# Nanobody recognition of a nuclear transport factor 2 family protein

The target is a bacterial nuclear transport factor 2 family protein.

Target sequence: MIENDADEIGRFMADDWTIVGSDGSIGDKATFLGLVRSETLTHDVMESGDFNVRVYGDSAVVTSHGVSGGKYQGQPFREVERVSCVFVRQGGEWKCVLTHLSRIATSAPPNS

Starting nanobody sequence: QVQLVESGGGLVQPGGSLRLSCAASGFTIDLAIMGWYRQAPGKQRELVARFFPTMFIKYADSVKGRFTISGDNAKNTVYLQMNSLKPEDTAVYYCNAEDLSEADGGDFYEYWGQGTQVTVSS

Here is the predicted structure of the unmutated complex.
Amino acid sequence: MIENDADEIGRFMADDWTIVGSDGSIGDKATFLGLVRSETLTHDVMESGDFNVRVYGDSAVVTSHGVSGGKYQGQPFREVERVSCVFVRQGGEWKCVLTHLSRIATSAPPNS
Amino acid sequence: QVQLVESGGGLVQPGGSLRLSCAASGFTIDLAIMGWYRQAPGKQRELVARFFPTMFIKYADSVKGRFTISGDNAKNTVYLQMNSLKPEDTAVYYCNAEDLSEADGGDFYEYWGQGTQVTVSS
């Protein structure tokens, strides 16, 4: 998440949204938005493409190919990931309820 | 009928700021990739900023740290806050939407606004 207003980003997320990181960690909405607001997590590259969307009534599954880069706790990172999101429509609005990240192995140097 | 209407362009001096707005109707921005592109005379249209609020954001290198894309789903509107403007930012700025909510077989509908002129000169 590149420096956006955390309150505005939060309006697109369900209250019980979770994120599953490529390392298997699980974060919740309040913790994630806190990291963004404090600039503990910053992004200088966040690219998405190759979107596939399947809509099942009031649910949608979105997958994409993503590239992200920035800093976490002052440490630089760059990741190539498969991203999956689940959306639910409630009251005419789509809300993200789950983000799941899976690292694409080719993002690592050959010796790592 | 889908419509994207940009506003907030204008004439500003170098170092100044503008906030562009893109009001969407006919779809909701909740499940859409929203973006800003720009085209200067004699140049190809180029990405400025693109985001899917719950997933990812991308900025062109030339605007990083100066421009911020954001959204307000209550107003169904996307913004581009442009700070520290330079003459090379002069262009027509276009709102773009890739609406994912009506996707069929992995294709999305793509929409463009008519553009708003930004001119940075003394």

All structures and changes in binding described here come from computation, not experiment.

## T28L and S101E

In the starting binder, the first template, T28 in CDR1 grazes target G92 and W94, and S101 in CDR3 rests against W94. Together, T28L and S101E are predicted to improve binding, and this design becomes the template.

Both new side chains pack against target W94, and E101 adds a hydrogen bond to it and a salt bridge to target R89. Leucine's nonpolar surface and glutamate's reach and charge may both contribute.

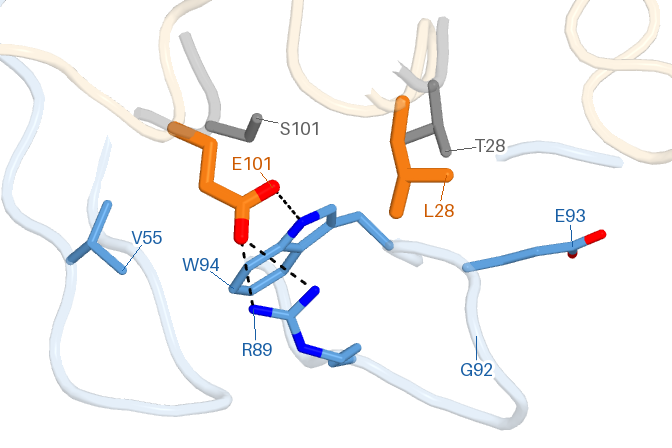
S101E and T28L near target R89 and W94, with old side chains gray, new ones orange and target residues blue. Throughout, dashed lines are the polar contacts of just the one model drawn; the text counts only contacts that most of the models share.

## P53Y and L100M

Binder P53 in CDR2 lies against target F12, and binder L100 in CDR3 against target V53. The double mutation is predicted to destabilize the complex severely and is dropped.

Y53 reaches target F12, F87 and W94, but the binder shifts, M100 makes only glancing contact, and CDR1 loses packing. The ring may fit only by displacing its neighbours.

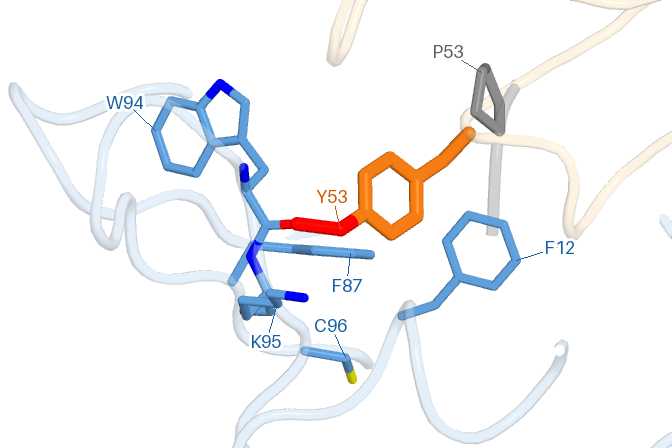
P53Y near target F12, F87 and W94, with the old binder laid onto the new pose.

## T54N and M55G

In the template's CDR2, T54 touches target F12, while M55 packs against target F51, V62 and C85. These mutations are predicted to stabilize the complex, and both are carried forward.

In a shifted pose, N54 hydrogen-bonds to target S48 and S64 and joins binder P53 against target F51. G55 makes little contact. The amide suits the two serine hydroxyls, and removing methionine may let it reach them, although neither mutation is tested alone.

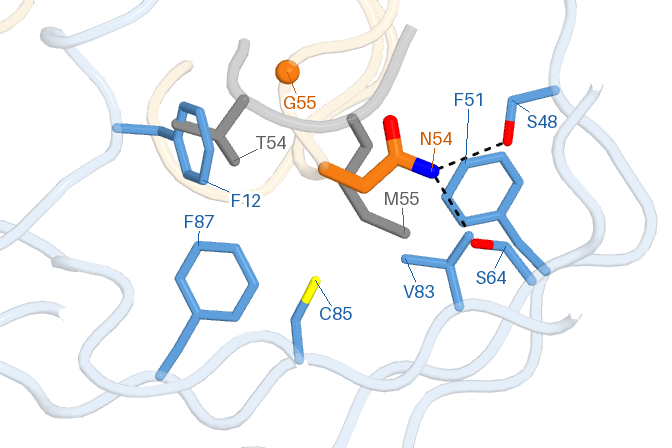
T54N and M55G among target S48, F51, S64 and C85.

## F51L and N54G

Binder F51 packs against target R11, and binder N54 links target S48 and S64. Replacing them with leucine and glycine is predicted to impair binding greatly, so the template stands.

L51 meets target F12 instead, and G54 only brushes the surface. Glycine has no amide to offer the serines, a likely cost, and binder P53 also loses its contact with target F51.

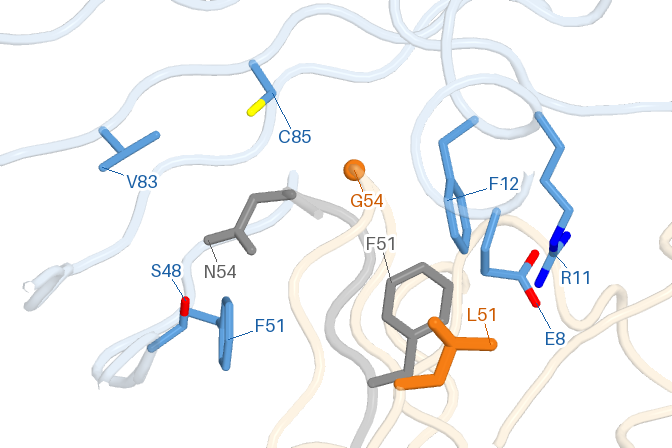
N54G and F51L with target R11, F12, S48 and F51.

## L28Q and D104L

In the current template, L28 only skims target R89, G92 and W94, while D104 in CDR3 packs against target V55 and hydrogen-bonds to its backbone. This design is predicted to destabilize the complex markedly and is set aside.

Neither new residue keeps a steady contact, and binder G105 loses its backbone hydrogen bond to target V53. Leucine's side chain cannot accept a hydrogen bond, which may loosen CDR3 from this strand.

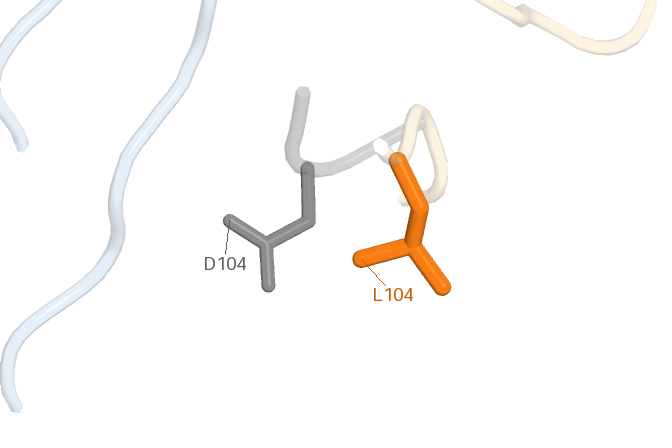
D104L, with the old binder laid onto the new pose and no target residue close enough to draw.

## G55I and F108L

Binder G55 lightly touches target F12 and M46, and binder F108 covers target F51 and V53. G55I with F108L is predicted to impair binding severely, and neither is kept.

No reliable pose emerges, so the cause is uncertain. Isoleucine may crowd CDR2, while leucine offers the target less surface than a phenyl ring.

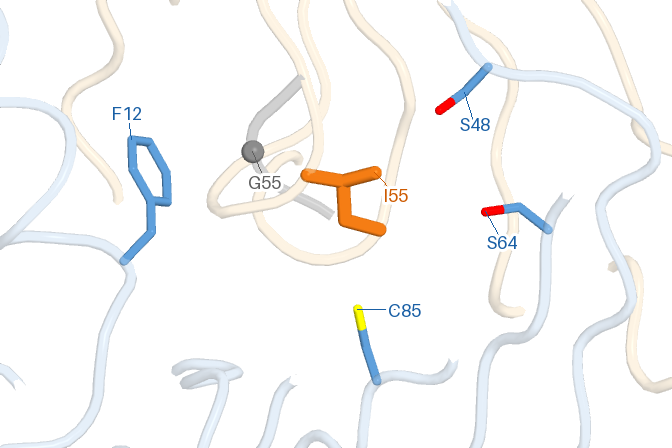
G55I with target F12, S48, S64 and C85.

## L28R and P53F

Binder L28 sits at the fringe of target R89 and W94, and binder P53 now packs against target F51 and F87. The pair is predicted to destabilize the complex greatly, leaving the template unchanged.

The binder cannot be placed with confidence. Arginine might repel target R89, and phenylalanine removes proline's backbone constraint while adding bulk.

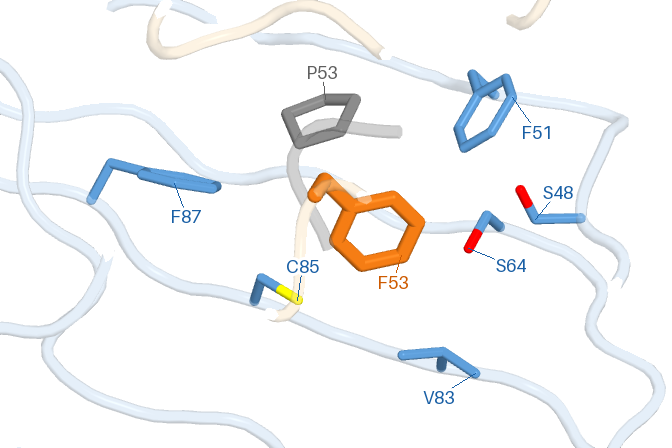
P53F near target F51, C85 and F87.

## F56L and E101D

Binder F56 spans target M46, E47, S48, G66 and V67, and binder E101 engages target R89 and W94. Shortening both side chains is predicted to impair binding sharply, and the design is discarded.

Its pose is uncertain. Aspartate keeps the charge and leucine the hydrophobicity, which suggests that reach or shape matters at one or both positions.

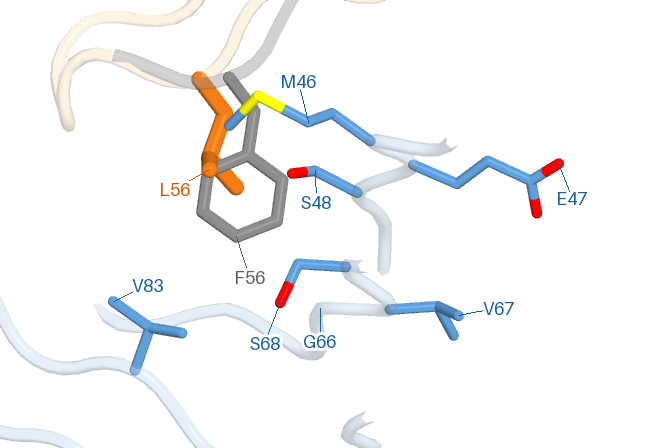
F56L beside target M46, E47, S48 and G66.

## I29D and D104F

Binder I29 makes slight contact with target R11, while binder D104 holds the backbone of target V55. These mutations are predicted to destabilize the complex substantially and are not retained.

There is no dependable pose to interpret. Like leucine earlier, phenylalanine at 104 cannot replace aspartate's hydrogen bond, though the new charge at 29 could also be responsible.

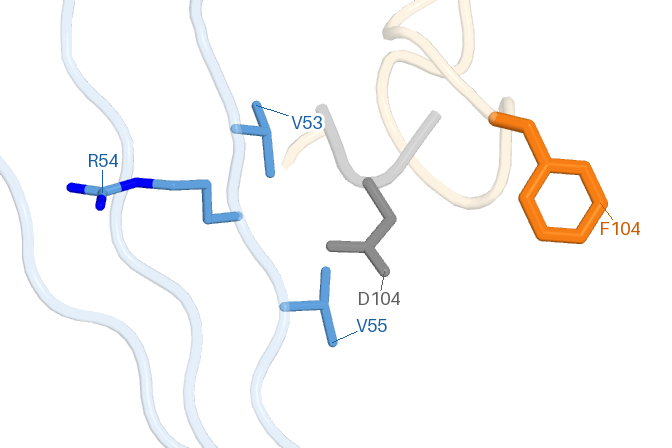
D104F laid onto the earlier design's pose, near target V53, R54 and V55.

## F51H and P53Y

The binder's F51 leans on target R11, and its P53 on target F51 and F87. With histidine and tyrosine in their places, binding is predicted to be greatly impaired, and the template stays.

The new contacts cannot be assigned reliably. The result fits a poor tolerance for aromatic residues at 53, without excluding a cost from F51H.

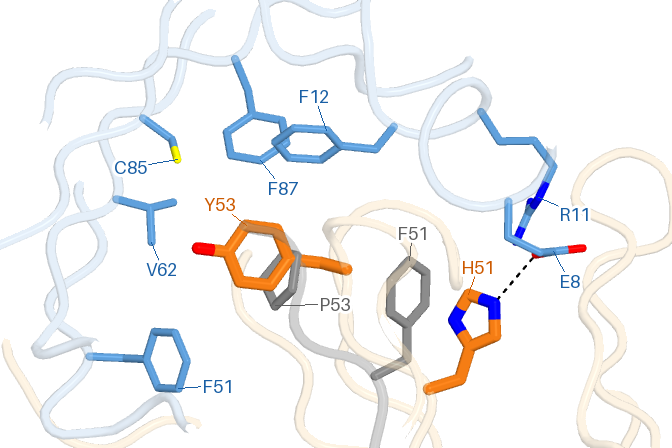
P53Y and F51H with target R11, F12, F51 and F87.

## N54L and L100Q

Binder N54 hydrogen-bonds to target S48 and S64, and binder L100 packs against target V53. This design is predicted to destabilize the complex severely and goes no further.

No trustworthy pose is found. Each mutation plausibly mismatches its surroundings, offering a hydrocarbon to the serines and a polar amide to the valine.

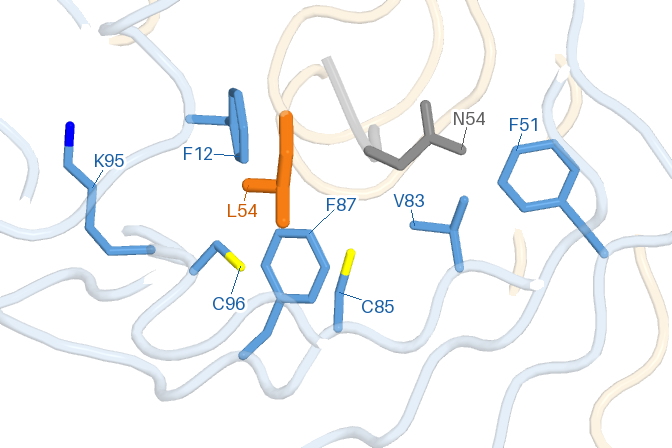
N54L laid onto the earlier design's pose, near target F12, F51 and F87.

## N54P and K58N

Alongside binder N54 and its bonds to the target serines, binder K58 forms a salt bridge with target E47. Mutating both is predicted to impair binding heavily, so both keep their template identities.

The binding geometry is unresolved. Proline lacks the amide and asparagine lacks the charge, so polar anchoring of CDR2 probably suffers.

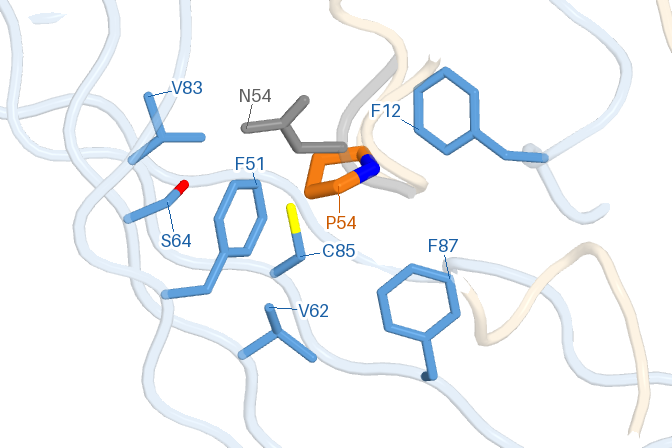
N54P laid onto the earlier design's pose, near target F51, S64 and C85.

## I57Y

Binder I57 in CDR2 makes only marginal contact with target M46. I57Y alone is predicted to improve binding, and it joins the template.

Y57 packs against target M46 and forms a backbone-to-backbone hydrogen bond with it, as I57 did in the starting design. Binder S70 loses contact with target E8. Aromatic rings pack well against methionine, and tyrosine may thereby steady the backbone pairing.

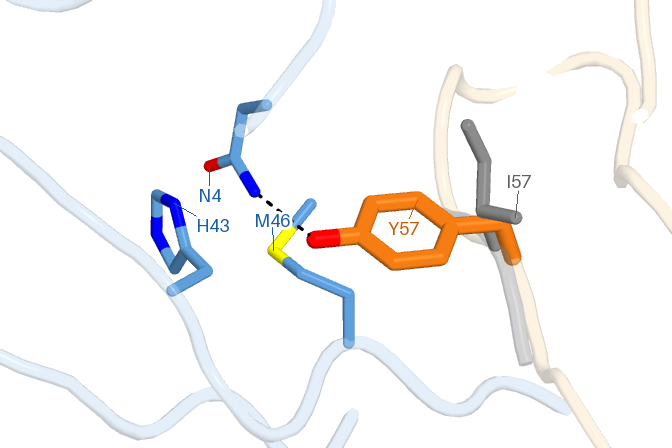
I57Y with target N4, H43 and M46.

## P53L and Y57I

Binder P53 sits against target F51 and F87, and binder Y57 pairs with target M46. Leucine at 53 with a return to isoleucine at 57 is predicted to destabilize the complex greatly, and the template is retained.

L53 contacts target V62 and F87, while I57 pairs with the backbone of target E3. Binder F52 leaves target S48 and F51. CDR2 appears to be displaced, perhaps because leucine reshapes the loop while the tyrosine's support is lost.

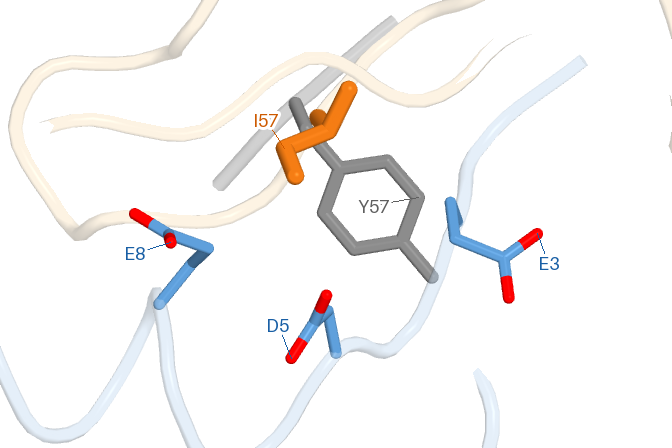
Y57I near target E3, D5 and E8, with the old binder laid onto the new pose.

## L28F and D30A

Binder L28 and D30 both pack against target W94 in this template. D30 also hydrogen-bonds to that residue's backbone and lies against the like-charged target E93. The two mutations are predicted to impair binding markedly and are not adopted.

F28 and A30 still touch W94, but the hydrogen bond is gone, as are the bonds from binder Y57 and K58 to target M46 and E47. These losses may outweigh any relief of charge repulsion.

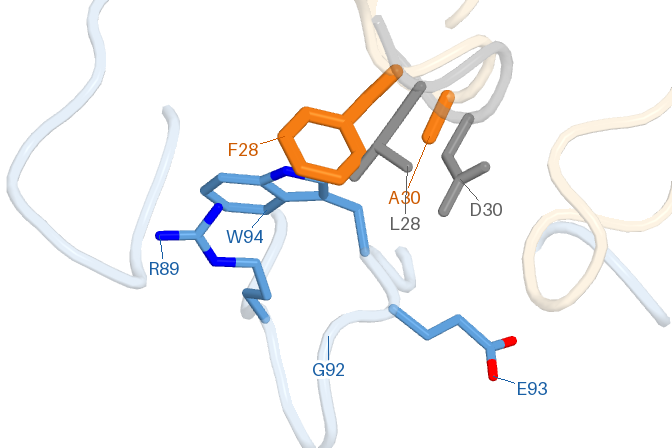
D30A and L28F beside target R89, E93 and W94.

## G55K

Binder G55 has only faint contact with target F12 and M46. On its own, G55K is predicted to destabilize the complex severely, so glycine stays.

K55 reaches target I9, but binder N54 loses its packing against target F51, and binder G71 its hydrogen bond to target E8. Taken with the methionine and isoleucine designs, this suggests that a large side chain here hinders the seating of CDR2.

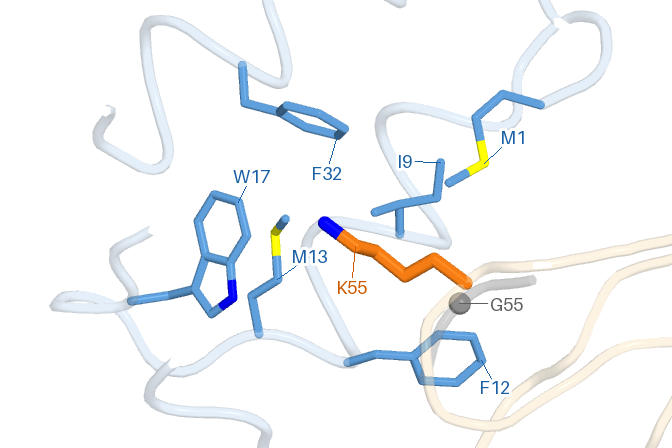
G55K among target I9, F12, M13 and W17.

## The design with T28L, T54N, M55G, I57Y and S101E

The best design overall is the template reached with I57Y. Its five mutations together are predicted to improve binding greatly over the start, and its interface is modelled with confidence.

Final sequence: QVQLVESGGGLVQPGGSLRLSCAASGFLIDLAIMGWYRQAPGKQRELVARFFPNGFYKYADSVKGRFTISGDNAKNTVYLQMNSLKPEDTAVYYCNAEDLEEADGGDFYEYWGQGTQVTVSS

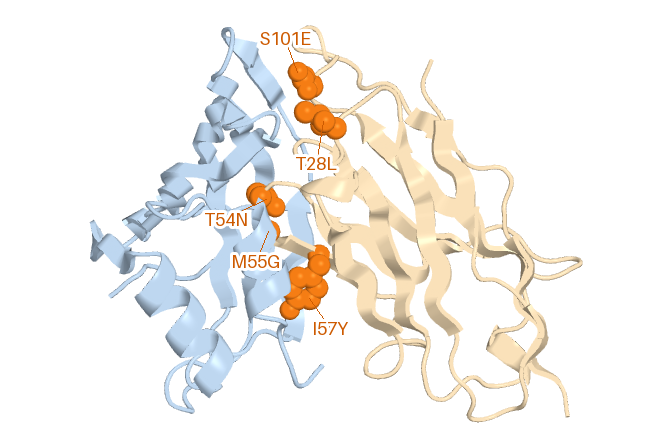
The whole final complex, with the target pale blue, the binder pale orange and the side chains that differ from the start as orange spheres.

## What the target asks of a binder

The predictions favor a CDR2 fitted closely to the target surface from M46 to F51. On the binder, this means proline at 53 against target F51 and F87, an amide at 54 for target S48 and S64, and glycine at 55. Aromatic residues at 56 and 57 cover target M46, and a positive charge at 58 meets target E47.

Around target W94, the favored binder has leucines at 28 and 31, a hydrogen-bonding aspartate at 30, and a glutamate at 101 long enough to reach target R89. Nonpolar binder residues at 100 and 108 cover target V53.

The predictions disfavor bulk at binder positions 53 and 55, loss of the amide at 54, hydrophobic replacements for D104, and shortening 56 and 101 together. Only I57Y and G55K are tested singly, so the other preferences rest on paired mutations and modelled contacts.